Interviewer: The target is a helix-turn-helix transcriptional regulator from Cystobacterineae, possibly a single domain of it.

Target sequence: MSGLRRRILVGPTSRNIAESWKAPRAAVLRPIQESFFEQRALELTYRANDVRTVRVVEPHYLLLSWPAWFLLVWDHLRGAVRMLRVDRIESARLTGSTFRVRSSESMLATLGDVFAAL

Starting nanobody, numbered sequentially like the target: QVQLQESGGGLVQPGGSLRLSCAASGSISNMLTMGWYRQAPGKQREQVATILSTGIIDYADSVKGRFTISRDNAKNTVYLQMNSLKPEDTAVYYCNALPEYSRRGNPNSWGQGTQVTVSS

In silico complex, binder last:
């Protein structure tokens, strides 16, 4: 129980995306939630700037930055930490491969200035 | 846990080619991803090429058009064909696999690495 609260981060308001952000569909949210809580890797389709990519990720932290939800993930495709907007995930599939949660300090340190204000 | 063994590294002049192999101790047909990473001295390990079980491939921008990843499920082997090699490609190259299913907390398998050196 207490470990899950440490996996949810609250960030500053993301006003620059407020008008473009849309609530994620339930069919997309369910595998994301299962991946997050069960600590199982997630295969997903991500769309940004009309480019669609398929990724395999480990969602370690959920960042709430009104109105947006972000996932702090380990991205197996790039071998790197990434911040993904949840509303840009078009589809997701839960895998059977588990992961251990990484420390938020180590993950945020690799992202640079995005979280310097936290 | 699958074991991975890289081979095919060596010394090559700029513009040359090498083919790396990654032999797996078991079936790779159930791997969600397989890929190649590299680490130069004093630098962080970076992705080079990844192939998903669906056949989708991603390359680092620095190697696009020069490197080709492929796999042979019958031989349980993943390859990296490296053409037009440059000095900045000098690194230890590691094979990586992520299985579709694993209860291990760190399900990735890594090889021990093979040295690639590109020098004039």
């Amino acid at each position: 129980m207490s470990g899950l609260r440490r996996r949810i981060l609250v960030g500053p308001t993301s006003r620059n995306i407020a008008e473009s952000w849309k609530a994620p569909r339930a069919a997309v949210l369910r595998p994301i939630q299962e991946s997050f809580f069960e600590q199982r890797a997630l295969e997903l389709t991500y769309r940004a700037n009309d480019v669609r990519t398929v990724r395999v990720v480990e969602p370690h932290y959920l960042l709430l930055s009104w109105p947006a939800w972000f996932l702090l993930v380990w991205d197996h495709l790039r071998g790197a930490v990434r911040m993904l907007r949840v509303d840009r995930i078009e589809s997701a599939r839960l895998t059977g491969s588990t992961f251990r949660v990484r420390s938020s300090e180590s993950m945020l340190a690799t992202l640079g200035d995005v979280f310097a204000a936290l | 846990q699958v074991q991975l063994q890289e081979s095919g590294g060596g010394l090559v002049q700029p513009g040359g080619s090498l083919r790396l192999s990654c032999a797996a101790s078991g079936s790779i047909s159930n791997m969600l991803t397989m890929g190649w990473y590299r680490q130069a001295p004093g630098k962080q390990r970076e992705q080079v090429a990844t192939i998903l079980s669906t056949g989708i491939i991603d390359y680092a921008d620095s190697v696009k058009g020069r490197f080709t990843i492929s796999r042979d499920n019958a031989k349980n082997t993943v390859y990296l064909q490296m053409n037009s090699l440059k000095p900045e490609d000098t690194a230890v190259y590691y094979c990586n696999a992520l299985p579709e299913y694993s209860r291990r907390g760190n399900p990735n398998s890594w090889g021990q690495g093979t040295q690639v050196t590109v020098s004039s």

Designer: All structures and binding changes here are computed predictions, not measurements.

Interviewer: Tighter or looser binding after L32W in the nanobody?

Designer: Far looser, by prediction. L32, in CDR1, rests against the target's V56 and T95, and with tryptophan the complex has no dependable placement. The rigid indole may be too large for a spot that accommodates leucine.

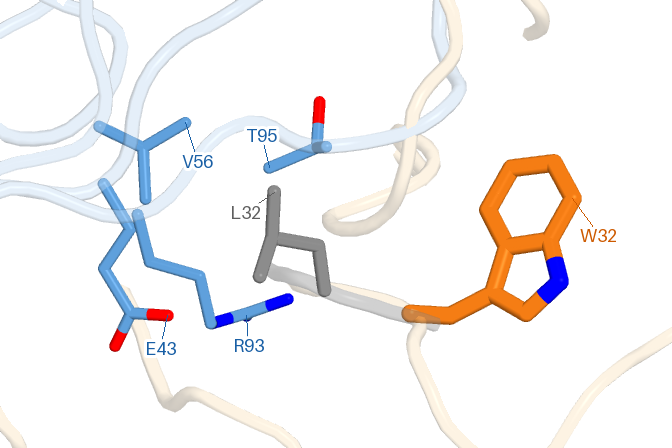
L32W laid onto the earlier pose near target E43, V56, R93 and T95, with the old side chain gray, the new one orange and target residues blue. Here and below, any dashes link polar atoms that lie close in one sampled model; some don't hold up in repeat predictions, and the text doesn't count them.

Interviewer: Is the E100K mutant worse at binding than the incumbent, the best design so far?

Designer: Yes, it is predicted to be much worse. E100, in CDR3, forms a salt bridge with target R93, while its backbone hydrogen-bonds to target G96 and S97. With lysine, no clear binding arrangement emerges. Swapping an attraction for two like charges may unsettle this version of the loop.

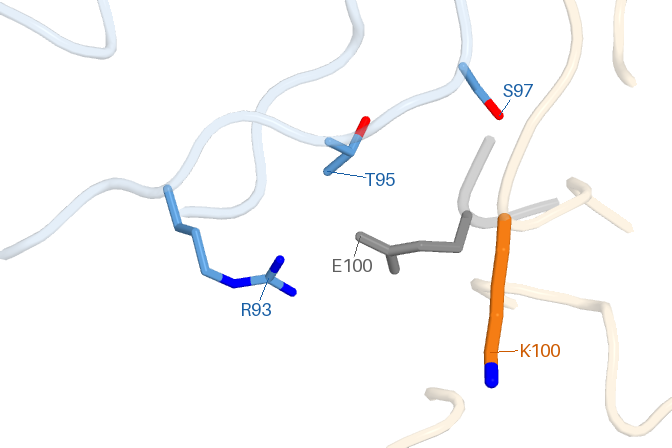
E100K beside target R93, T95 and S97.

Interviewer: Does E100K/R104G weaken or strengthen binding?

Designer: It weakens predicted binding greatly. Nanobody R104 hydrogen-bonds to target T98 through its backbone, which glycine could do in principle, but the placement is again unresolved. Removing a positive charge from CDR3 does not offset the lysine.

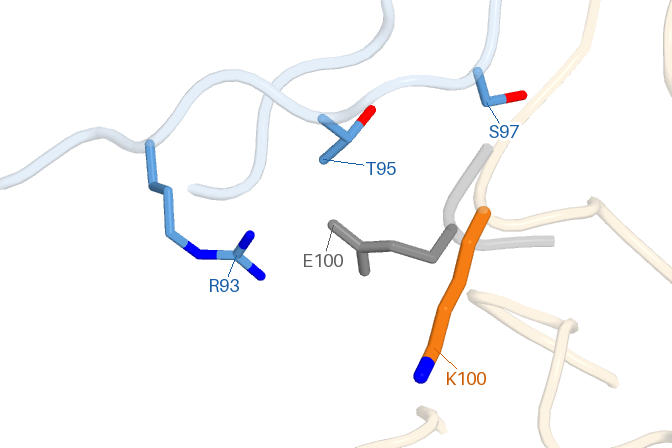
E100K in the double mutant, with target R93, T95 and S97.

Interviewer: Tighter or looser after E100Y/N108D?

Designer: Much looser in the model, with no trustworthy pose. Tyrosine cannot form the salt bridge to target R93, and aspartate adds charge where CDR3's N108 only grazes target H76. I can't apportion the loss between them.

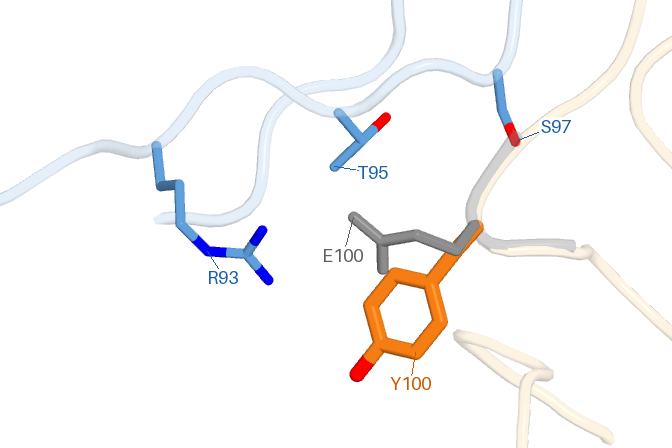
E100Y near target R93, T95 and S97.

Interviewer: Is S102P a poorer binder than the incumbent?

Designer: Yes, the prediction is poorer. The backbone of S102, in CDR3, hydrogen-bonds with target G96 and T98. Proline loses those bonds and simply leans on target S97, and nanobody E100 also loses a bond to that serine. With no amide hydrogen and a constrained backbone, proline probably suits this main-chain pairing badly.

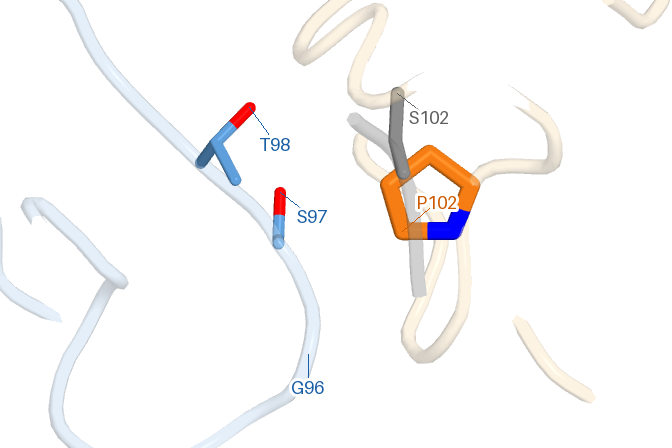
S102P alongside target G96, S97 and T98.

Interviewer: Does P107L weaken or strengthen binding?

Designer: It is expected to weaken it. P107, in CDR3, sits against target S97, whereas leucine only brushes target T98. The backbone bond between nanobody G105 and target R100 also disappears. I infer that the longer side chain fits poorly here, so its extra hydrophobic surface earns little.

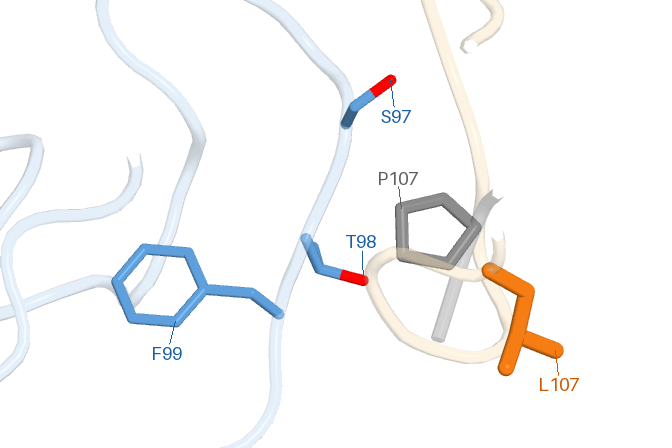
P107L with target S97, T98 and F99.

Interviewer: Tighter or looser after T50L/E100R?

Designer: Far looser, as computed, and the nanobody finds no settled position. T50, in CDR2, both touches target L77 and hydrogen-bonds to its backbone. Leucine has no hydroxyl for that bond, and arginine at 100 puts positive charge by target R93. Either could contribute.

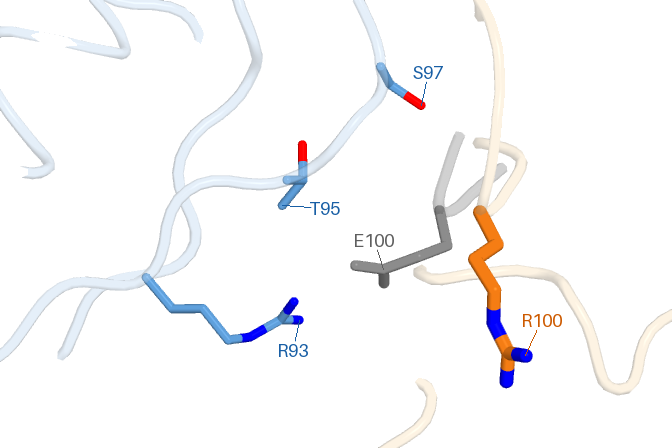
E100R laid onto the earlier pose near target R93, T95 and S97.

Interviewer: Is L32N/D58W worse than the incumbent?

Designer: Yes, predicted binding is far worse. Asparagine puts a polar group where L32 meets target V56 and T95. Tryptophan replaces CDR2's D58, which touches target L77 and forms a salt bridge with target R78. Both changes look chemically mismatched, but the structure is too uncertain to show which matters.

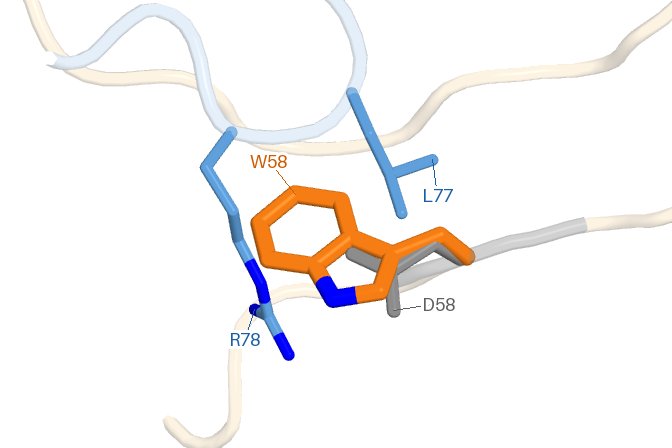
D58W superimposed on the earlier pose beside target L77 and R78.

Interviewer: Does Y101N/S102A weaken or strengthen binding?

Designer: It weakens it in the prediction. Asparagine removes the CDR3 ring lying against target G96, and alanine removes the neighboring hydroxyl. Alanine could still make serine's backbone bonds, so lost ring contact is a plausible cause, though there is no reliable pose to support that.

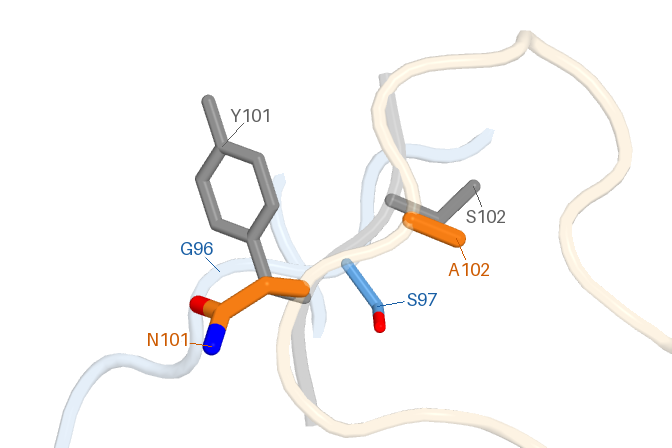
Y101N/S102A with target G96 and S97.

Interviewer: Tighter or looser after Y59N?

Designer: Neither, really, in the model. Y59, in CDR2, hardly reaches target R78, and asparagine makes no lasting contact, so the position seems peripheral. The bond from nanobody G105 to target R100 goes too, suggesting that its loss does not by itself explain the P107L result.

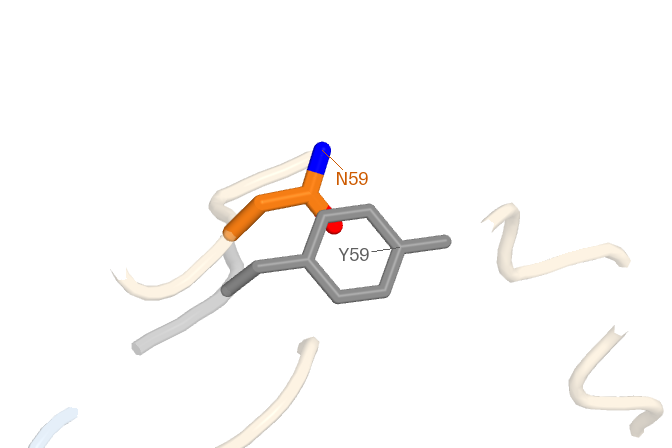
Y59N, with no target residue close enough to be drawn.

Interviewer: Is T50I worse at binding than the incumbent?

Designer: Yes, it is computed to be worse. Isoleucine keeps the contact with target L77 but cannot hydrogen-bond to its backbone. In the nanobody framework, Y37 also loses its bond to the backbone of target H76, and Q47 its packing against L77. Threonine probably fits because it supplies both a methyl and a hydroxyl in little space.

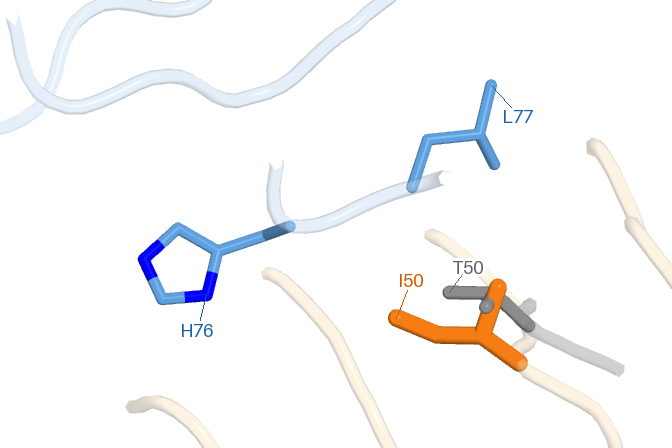
T50I next to target H76 and L77.

Interviewer: Does D58R/G105D weaken or strengthen binding?

Designer: It sharply weakens modelled binding and leaves the docking undetermined. Arginine reverses the charge facing target R78. Aspartate replaces the CDR3 glycine whose backbone pairs with target R100, and may restrict how the loop bends. The two effects can't be separated.

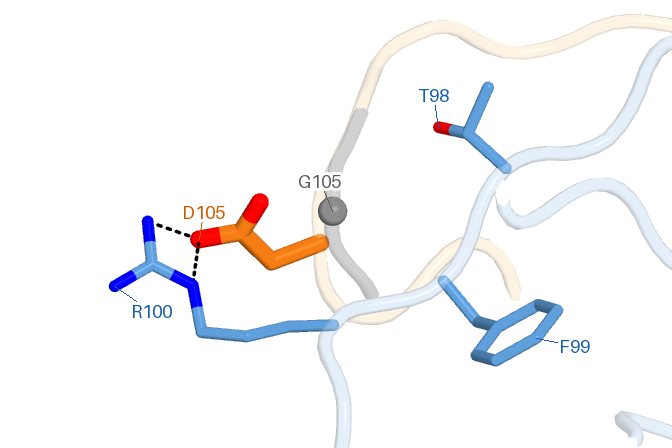
G105D near target T98, F99 and R100.

Interviewer: Tighter or looser after T33V?

Designer: Tighter, by prediction, so it becomes the incumbent. T33, in CDR1, contacts target V56, and valine keeps that contact while adding target H76. Exchanging a hydroxyl for a methyl preserves the shape and probably suits those nonpolar surfaces better. The gain comes although nanobody L32 leaves target V56 and the same Y37 and Q47 contacts vanish as with T50I, so those seem dispensable.

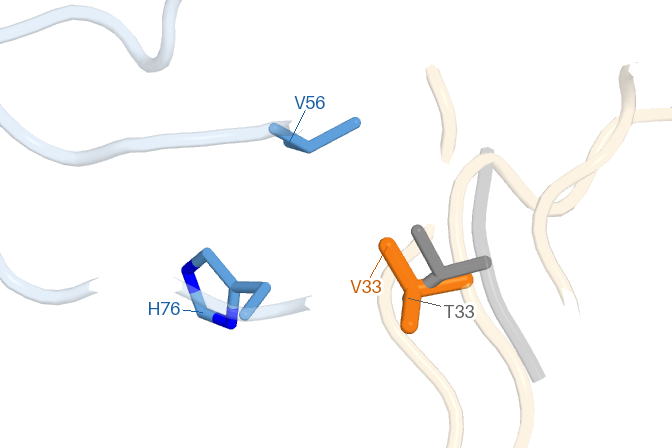
T33V with target V56 and H76.

Interviewer: With valine carried forward, is V33S/L98M worse than the incumbent?

Designer: Yes, much worse in the model. Serine trades valine's packing for a hydrogen bond to target H76. Methionine at CDR3 position 98 keeps leucine's contact with H76 and reaches target V56. Framework Y37 gains hydrogen bonds, but T50 loses its bond to target L77, and D58 loses its contact there. The new bonds apparently don't compensate, though neither mutation is isolated.

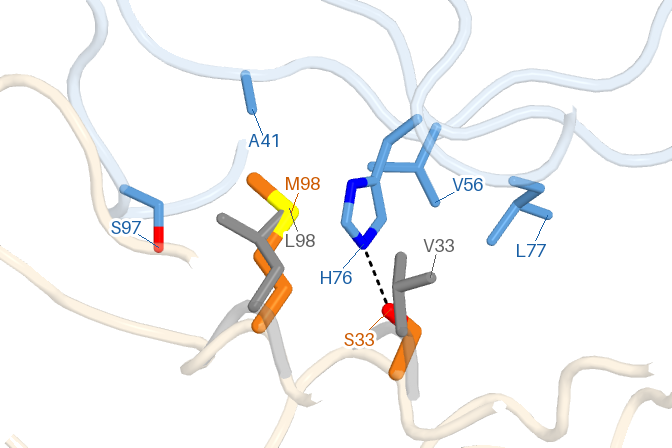
V33S/L98M among target A41, V56, H76, L77 and S97.

Interviewer: Does S53M/L98W weaken or strengthen binding?

Designer: It is predicted to weaken it greatly. S53, in CDR2, only skims target E43, and methionine finds no steady partner. Tryptophan extends beyond leucine's contact with target H76 to target A41, E58 and S97. Meanwhile nanobody S102 loses backbone bonds to target T98, and Q47 leaves target R78. The ring may gain its contacts by displacing CDR3, although methionine could share the blame.

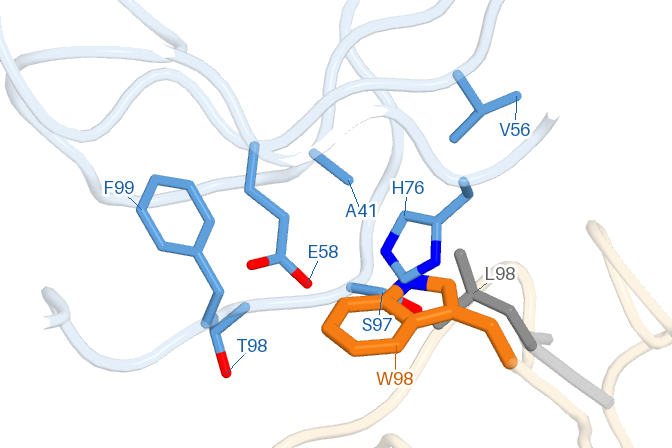
L98W amid target A41, V56, E58, H76 and S97.

Interviewer: Tighter or looser after I56T/P107G?

Designer: Tighter, as modelled, and both mutations join the incumbent. In CDR2, threonine keeps isoleucine's contact with target L77 but gives up target V54, while nanobody L52 gains target V56. In CDR3, glycine exchanges proline's packing on target S97 and T98 for a backbone bond with T98. Nanobody S102 now reaches T98 through its side chain instead of its backbone, and R104 lets go. Glycine's flexibility and amide hydrogen may allow a better pairing, but the credit belongs to the two mutations together.

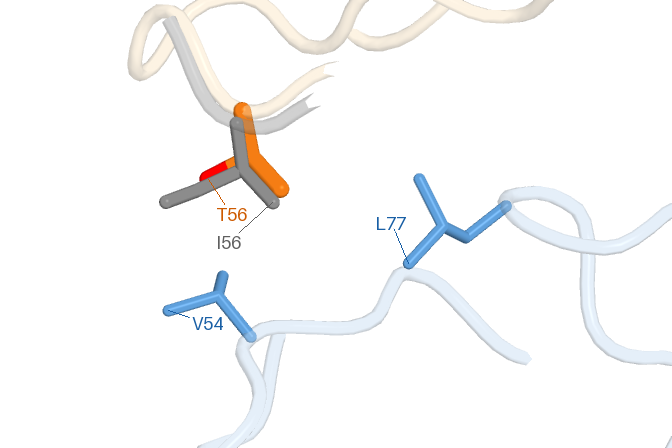
I56T beside target V54 and L77.

Interviewer: On this background, is E100K worse than the incumbent?

Designer: No, it is predicted to be about equivalent, so glutamate stays. Lysine loses the salt bridge with target R93 but retains the backbone bonds to target G96 and S97. The same mutation was very costly in the starting design. Perhaps the revised interface holds CDR3 well enough to spare the charge pair.

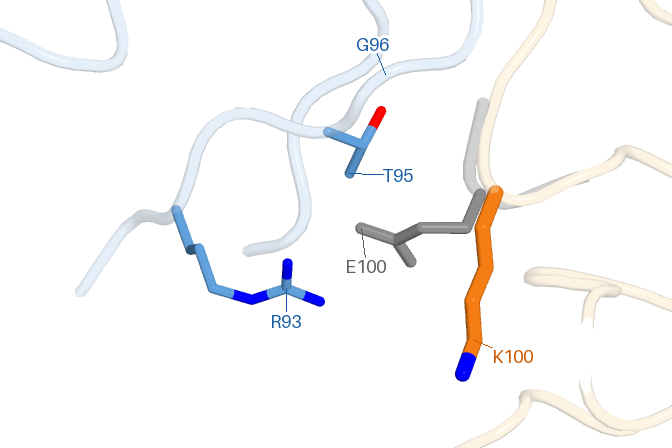
E100K with target R93, T95 and G96.

Interviewer: Does T50V/S102Y weaken or strengthen binding?

Designer: It weakens computed binding severely, and no convincing complex forms. Valine lacks the hydroxyl that T50 offers the backbone of target L77. Tyrosine puts a large ring where the small S102 bonds closely with target G96 and T98. Both could hurt, in keeping with the other substitutions at these positions.

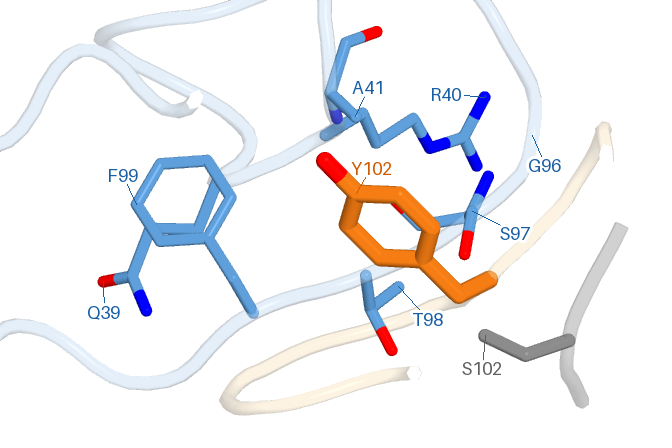
S102Y laid onto the earlier pose near target R40, A41, G96, S97 and T98.

Interviewer: Tighter or looser after Y101F?

Designer: Neither; predicted binding holds steady, and the incumbent keeps tyrosine. Phenylalanine lies against target G96 just as tyrosine does. Glycine leaves its backbone exposed to a flat ring, and the hydroxyl appears to add little.

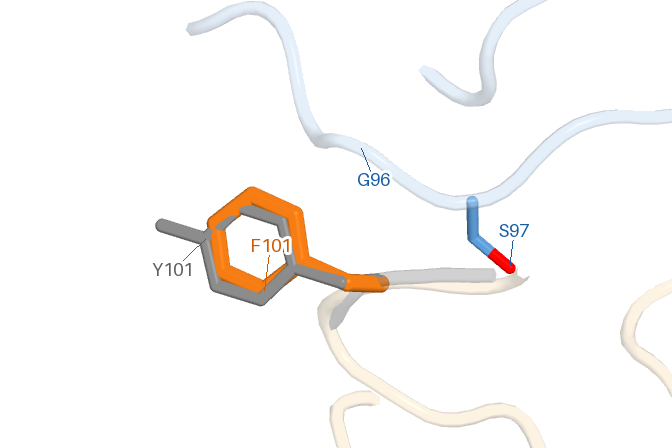
Y101F beside target G96 and S97.

Interviewer: Which design comes out best overall?

Designer: T33V/I56T/P107G. It is predicted to bind far better than the start, though its modelled interface is only moderately certain.

Final sequence: QVQLQESGGGLVQPGGSLRLSCAASGSISNMLVMGWYRQAPGKQREQVATILSTGTIDYADSVKGRFTISRDNAKNTVYLQMNSLKPEDTAVYYCNALPEYSRRGNGNSWGQGTQVTVSS

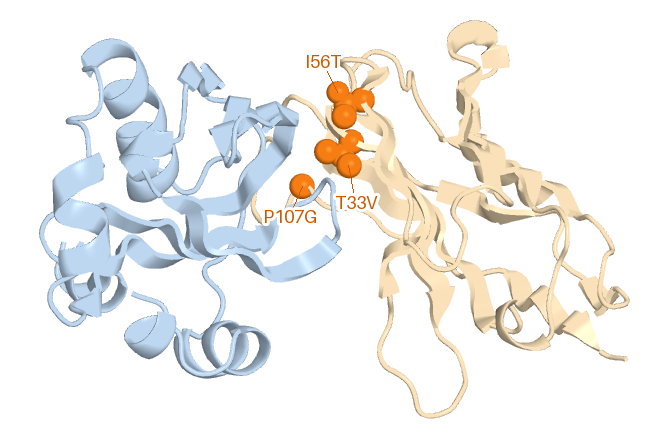
The final complex, with the target pale blue, the nanobody pale orange and the side chains that differ from the start as orange spheres.

Interviewer: What does this target want from a binder?

Designer: The predictions favor compact nonpolar side chains around target V54, V56, H76 and L77, supplied by nanobody V33, L52 and L98, with L32 nearby on target T95. At the target's L77 and R78 loop, they favor T50, whose hydroxyl bonds to the backbone, and retaining D58, though its replacements only come in pairs.

They also favor a CDR3 that can hydrogen-bond along target G96 to T98, with a small serine at nanobody position 102, an aromatic ring at 101, and glycine at 107 together with threonine at 56 in CDR2. The salt bridge from nanobody E100 to target R93 appears important at the start but optional in the best design.

In the nanobody, the predictions argue against tryptophan at 32, isoleucine at 50, proline at 102 and leucine at 107, and less directly against bulky residues at 58, 98 and 102. Close fit and preserved bonds to the target's backbone seem to count for more than extra contact from a larger side chain.